# Minibinder design against a Frankia excisionase-family protein

A phenylalanine on a target helix gives this site its character: a greasy aromatic ring on a surface rich in arginine and lysine. The target is an excisionase-family DNA-binding protein, possibly a single domain of it, from an unclassified Frankia. All structures and binding effects here are computed, and none has been measured.

Target: MAIPRLADAGPPPVLHSPEGGARQLGISRAQMFKLLATGEVASVKIGRLRRIPHGSLVAYVERLQTEQGAA

Starting binder, 94 residues: SEFDRLEKIIKRMKKRASPEIRPLLNLLLLALPLADDDVFGARMSFEEMKSEIYKLYRKKKSKMSEEERKEVEEIMKRVFSYLERLISEKEAAQ

Co-folded model of the target and the binder:
Amino acid sequence: MAIPRLADAGPPPVLHSPEGGARQLGISRAQMFKLLATGEVASVKIGRLRRIPHGSLVAYVERLQTEQGAA
Amino acid sequence: SEFDRLEKIIKRMKKRASPEIRPLLNLLLLALPLADDDVFGARMSFEEMKSEIYKLYRKKKSKMSEEERKEVEEIMKRVFSYLERLISEKEAAQ
């Protein structure tokens, strides 16, 4: 029986749902929708489904760190 | 299909829209595929997105012309009715 670890859910998905992306950033779904609507987090479509490449989440965090001087 | 027609209408509105209402139209485009998503929580995501769209509409409606306001209200109603129908159909099928 495989028991998922609480602190480590394995490798991240290549593409996230908007809800999954929000969990990755530690923000609400509403906030994620705002970031998508403004283009601050880039996304792609598979058919009609909106998906967020994992790299878009990383890039967004890196941009915030740079702009706020956290690095 | 109704999805394609609604998407085309919103995209056309975006091209001529003031910067003030463009984010609201972007939220409507983001909402359209919610009923097609097989992930649990389509109802919850729809209700949250609807709430955000109404909040933004209320903030911006005083800055819209009467014609813009009518168009935005009409497309909001059409998108929400479309999503409500499809999500309700999926819930009934469970």

Initially, binder Leu27, Leu30 and Met49 cover the target patch around that ring, Phe33, and nearby Ala37. Acidic binder residues pair with target Arg29, Lys34, Lys45, Arg48 and Arg51. Each mutant is built on and compared with the incumbent, the best design so far.

## D37W and M49L

D37W with M49L is predicted to weaken binding. Binder Asp37 formed a salt bridge with target Arg51 and touched target Leu49, while binder Met49 lay against target Phe33. The mutant has no reliable docking arrangement. Tryptophan's bulk and lack of charge are plausible causes, though the changes are not separated.

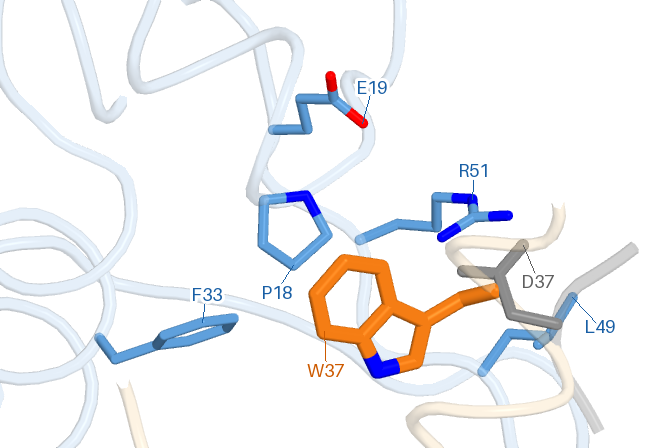
D37W near target Phe33, Leu49 and Arg51, with the old side chain gray, the new orange and target residues blue. In every panel, a dashed line is a polar contact in that particular model; a bond that most other predictions lack is treated as absent in the text.

## G41D and M49L

With G41D and M49L, predicted affinity increases. Binder loop position 41 makes no consistent target contact before or after, and leucine keeps methionine's contact with target Phe33. Binder Asp4 loses its salt bridge to target Arg48. These contacts do not explain the gain, but leucine's presence suggests D37W caused the previous loss. Both changes carry forward.

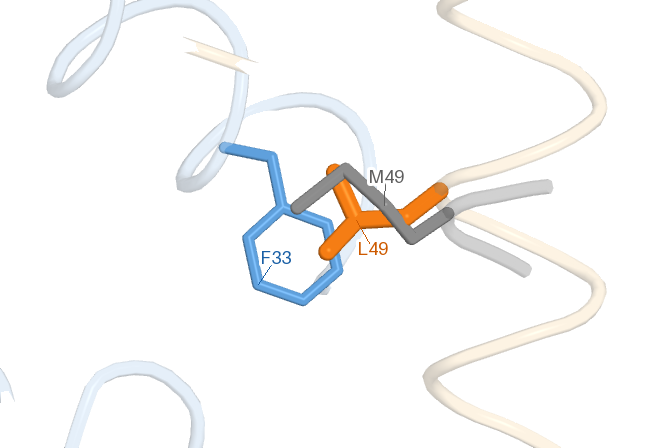
M49L beside target Phe33.

## E7I and E52Q

E7I with E52Q is predicted to be severely damaging. Binder Glu7 paired with target Lys45, and binder Glu52 rested on target Ala30. No dependable complex emerges. Both changes remove negative charge facing a basic surface, a likely cost.

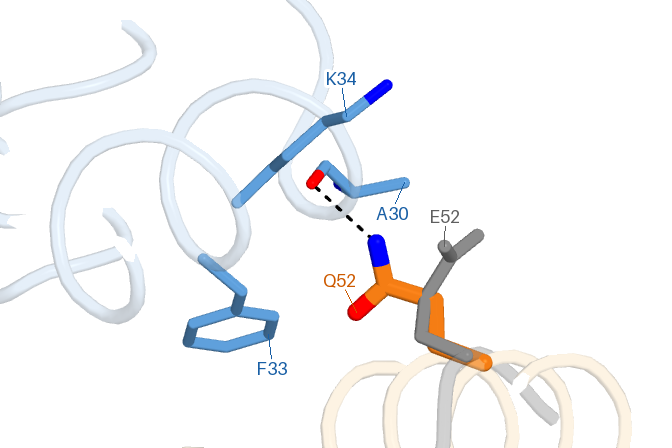
E52Q near target Ala30, Phe33 and Lys34.

## F3L

F3L ranks lower. Binder Phe3, in the first helix, lay against target Arg48; with leucine, the binder's placement is uncertain. A flat aromatic ring may suit arginine better than a smaller, branched side chain.

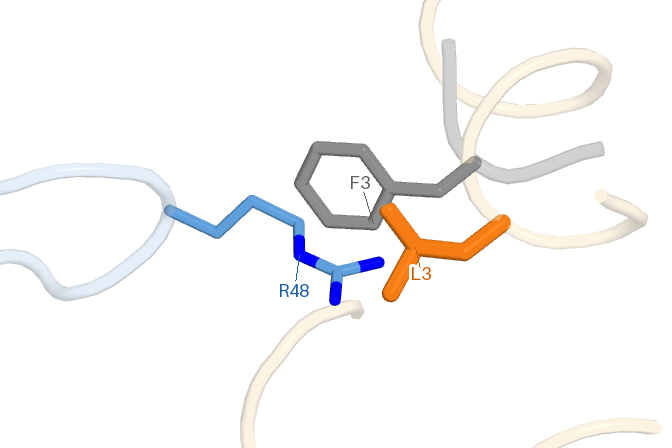
F3L beside target Arg48.

## L27F and P33K

Predicted binding is greatly reduced by L27F with P33K. In the binder's second helix, Leu27 contacted target Phe33 and Ala37, and Pro33 contacted target Arg48. The mutant cannot be placed reliably. The larger ring could crowd the patch, or lysine could repel the target's positive charges.

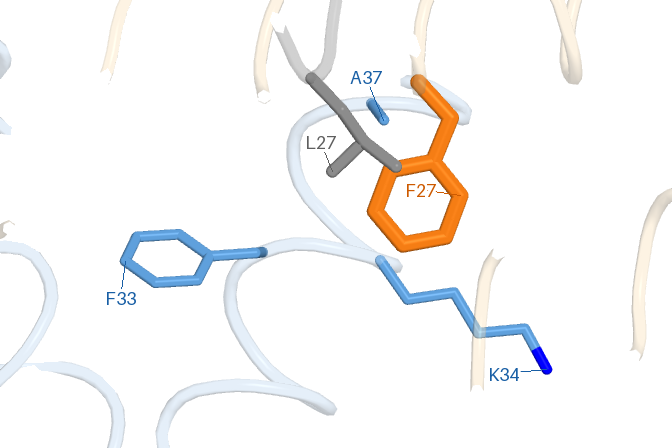
L27F near target Phe33, Lys34 and Ala37.

## L27E and V39P

L27E with V39P ranks far lower. Binder Leu27 covered target Phe33 and Ala37, whereas binder loop residue Val39 only grazed target Glu19 and Arg51. No convincing complex remains. Burying a carboxylate is probably costly, although proline could also distort the loop.

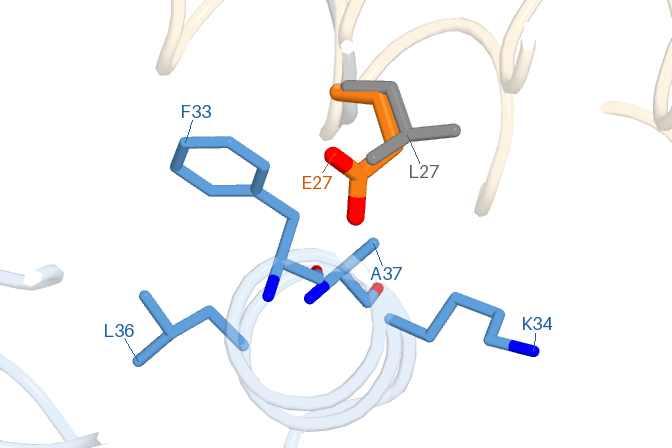
L27E, overlaid on the earlier design's pose, near target Phe33, Leu36 and Ala37.

## D36N and E52Y

Predicted affinity decreases sharply with D36N and E52Y. Binder Asp36 formed a salt bridge with target Arg48, which neutral asparagine cannot do, and tyrosine adds bulk where binder Glu52 met target Ala30. The binding mode becomes uncertain, and either change could be responsible.

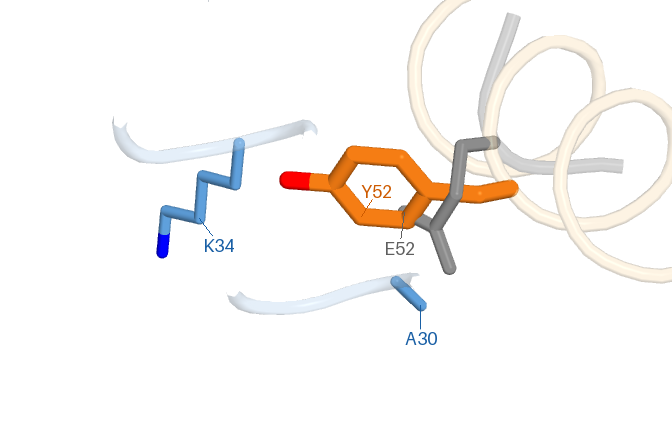
E52Y near target Ala30 and Lys34.

## F3Y

F3Y is predicted to be tolerated, with about the same rank. Binder Tyr3 rests on target Arg48 as phenylalanine did, consistent with the ring mattering here. The incumbent stays.

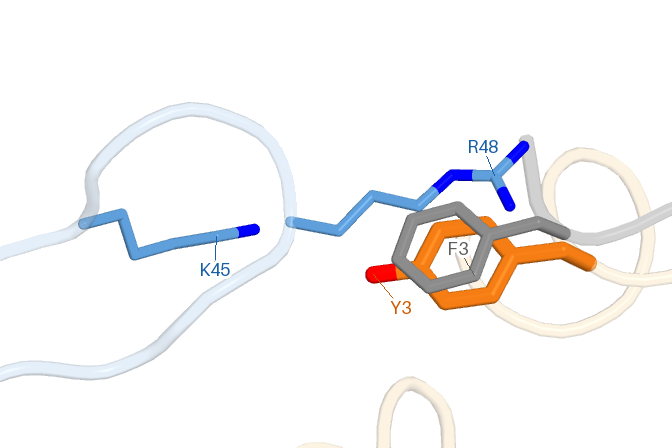
F3Y near target Lys45 and Arg48.

## L30F

L30F is predicted to weaken binding. Binder Leu30 touched target Phe33, Leu36, Ala37 and Arg50. Phenylalanine loses the contact with target Phe33 and keeps the rest, suggesting that leucine's shape fits better.

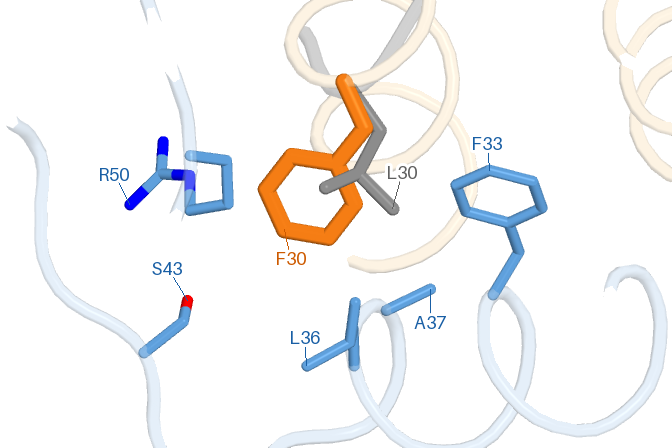
L30F among target Phe33, Leu36, Ala37 and Arg50.

## E48K

E48K ranks far lower. Binder Glu48, in the third helix, lay against target Arg29 in a salt bridge. The mutant has no trustworthy placement, probably because charge reversal turns attraction into repulsion.

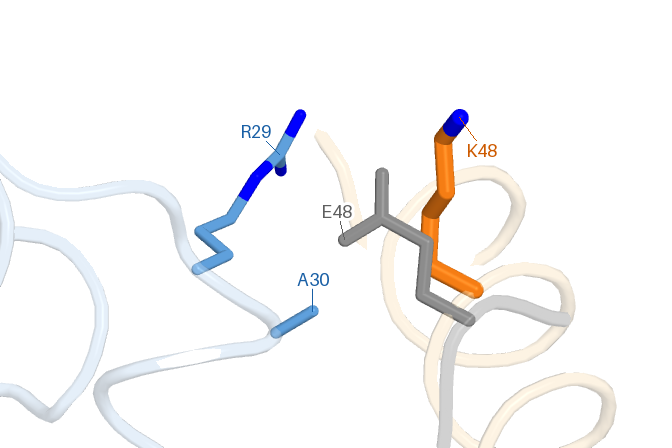
E48K near target Arg29 and Ala30.

## P33E

P33E is predicted to strengthen binding greatly. Where proline touched target Arg48, binder Glu33 forms salt bridges with target Lys45 and Arg50 and lies along the latter. Binder Asp4 regains target Arg48, binder Pro23 reaches target Ala37, and binder Leu34 meets target Phe33, although binder Leu30 leaves target Ala37.

Charge pairing with the target's basic strand residues is the likely cause, and removing proline may also steady the helix. This mutant becomes the incumbent.

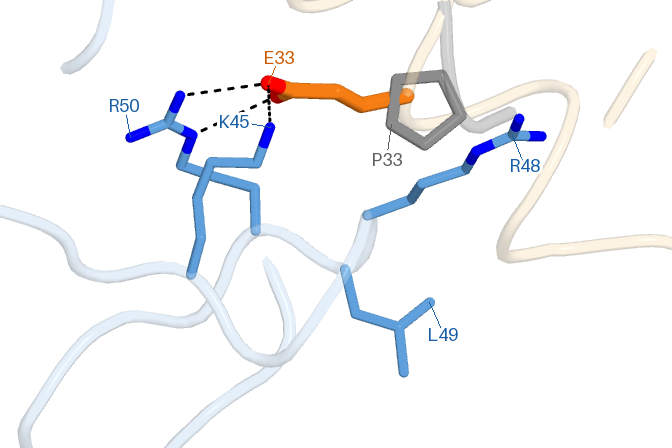
P33E near target Lys45, Arg48 and Arg50.

## F3Y and M44K

Predicted binding is reduced by F3Y with M44K. Binder Tyr3 keeps the contact with target Arg48. Binder Met44 only brushed target Arg29, but lysine presses a like charge against it. Contacts shift elsewhere: binder Leu30 regains target Ala37, while binder Pro23 leaves target Ala37 and Thr38, and binder Leu34 leaves target Phe33. This mutant cannot apportion the loss.

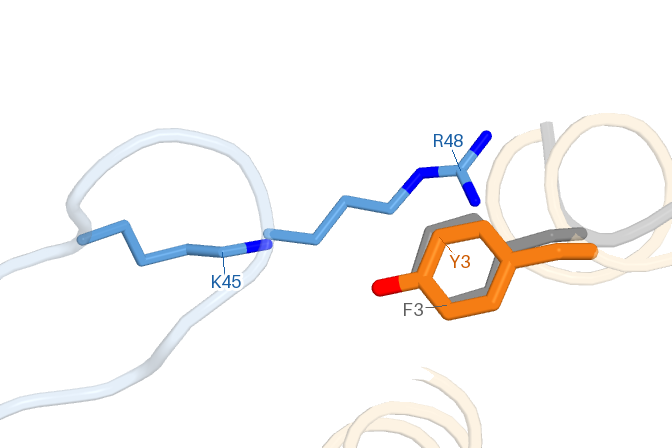
F3Y near target Lys45 and Arg48.

## F3Y alone

On the Glu33 incumbent, F3Y ranks lower. The ring still meets target Arg48. Binder Asp36 and Glu52 gain packing with target Arg48 and Lys34, respectively, while binder Pro23 loses target Ala37. The contacts offer no clear explanation, but the earlier tolerance evidently depends on the background.

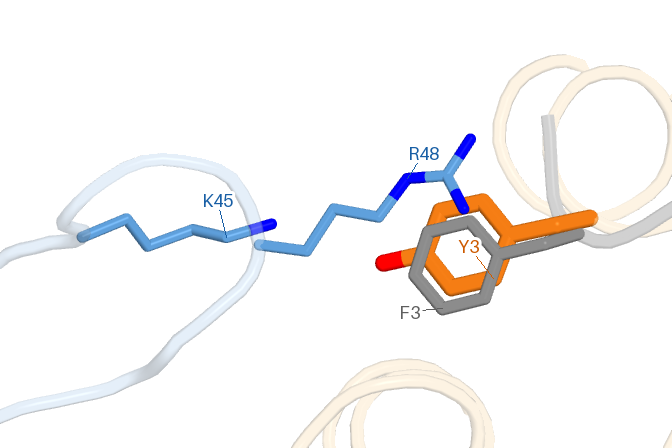
F3Y beside target Arg48 and Lys45.

## R5E and K15R

Predicted binding is essentially unchanged by R5E with K15R. Neither position in the binder's first helix holds a lasting target contact, before or after. Negative charge away from the interface seems to offer little, and the incumbent stays.

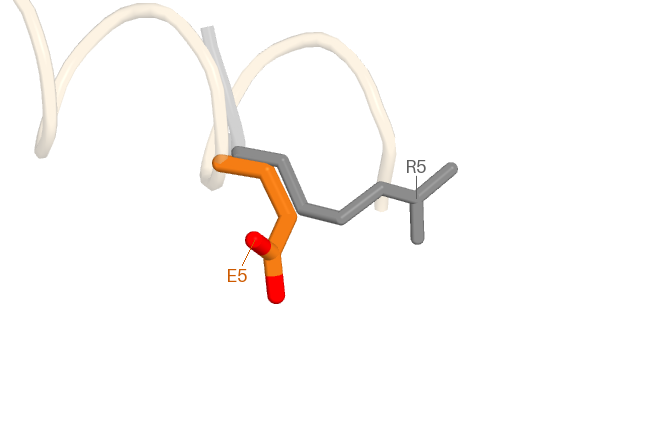
R5E, with no target residue near enough to draw.

## F40E and M44K

F40E with M44K is predicted to be highly damaging. Binder loop position 40 only skims target Glu19 with either side chain, and binder Lys44 again crowds target Arg29. Binder Glu7 loses its salt bridge to target Lys45, and binder Pro23 leaves target Ala37. Each change brings like charges toward each other, which may contribute.

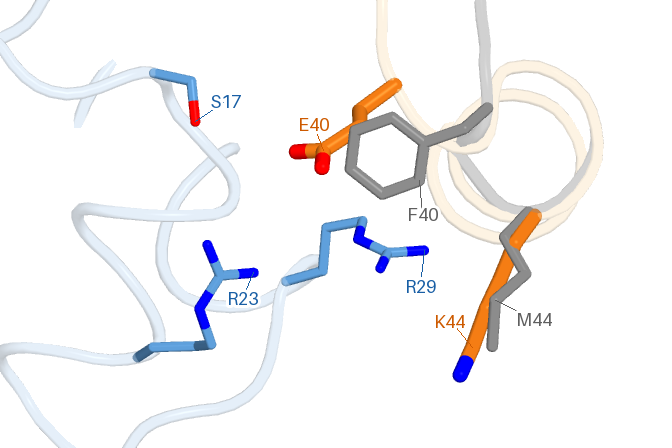
F40E and M44K near target Ser17, Arg23 and Arg29, with the old binder overlaid on the new pose.

## L27E and E48R

Predicted affinity decreases steeply with L27E and E48R. Binder Leu27 covered target Phe33 and Ala37, and binder Glu48 paired with target Arg29. No credible complex forms. Charging the hydrophobic patch and reversing the salt bridge are both likely liabilities.

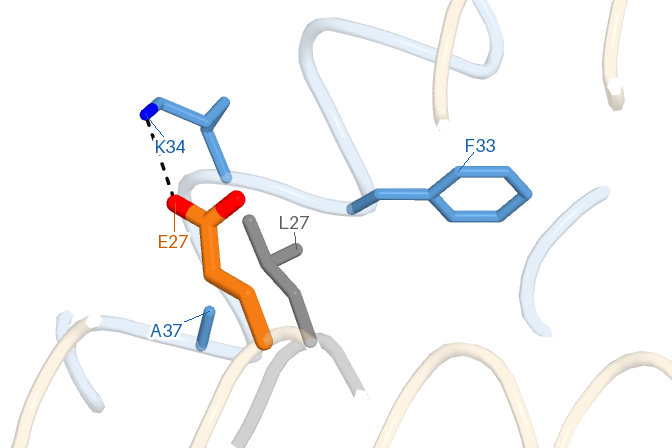
L27E near target Phe33, Lys34 and Ala37.

## M44K

M44K alone ranks lower. Methionine's glancing contact with target Arg29 becomes a close approach of positive charges, and binder Pro23 loses target Ala37. Repulsion is the likely cause. The larger drop with F40E suggests that glutamate added its own cost.

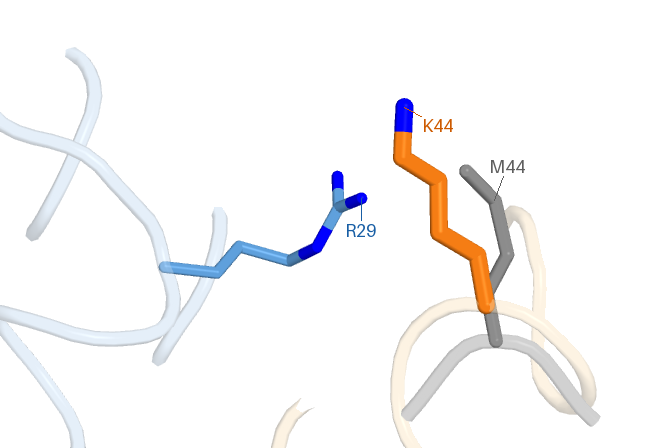
M44K beside target Arg29.

## The final design

The best design carries P33E, G41D and M49L. It ranks far above the start, with a confidently predicted interface.

Final binder: SEFDRLEKIIKRMKKRASPEIRPLLNLLLLALELADDDVFDARMSFEELKSEIYKLYRKKKSKMSEEERKEVEEIMKRVFSYLERLISEKEAAQ

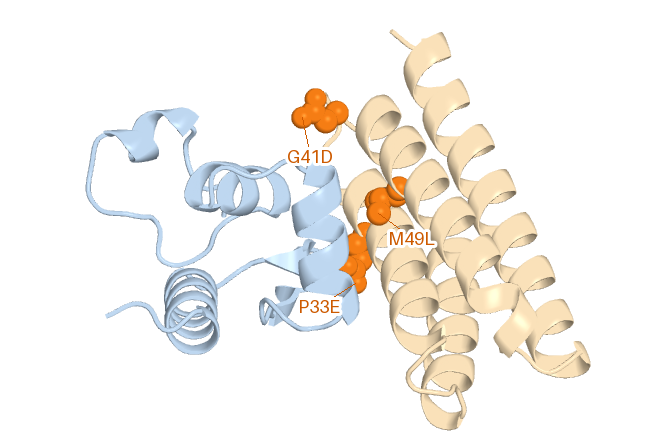
The final complex, target pale blue and binder pale orange, with side chains that differ from the start as orange spheres.

## What this target wants

The predictions favor a hydrophobic center bordered by acidic side chains. Binder leucines 27, 30, 34 and 49 surround target Phe33, while binder Pro23, Asn26 and Leu27 cover target Ala37, with Asn26 hydrogen-bonding to its backbone. Phenylalanine is the favored choice at binder position 3, against target Arg48.

The clearest support for acids is at binder Glu33, facing target Lys45 and Arg50, and binder Glu48, facing target Arg29. Binder Glu7 pairs with target Lys45, binder Asp4 and Asp36 with target Arg48, and binder Asp37 with target Arg51, though none of these was changed alone.

The predictions disfavor positive charge at binder positions 44 and 48, phenylalanine at 30 and leucine at 3. Paired changes also caution against bulk or charge at binder position 27, glutamate at 40, and removing interface acids. Negative charge appears to help where it meets a basic target side chain directly.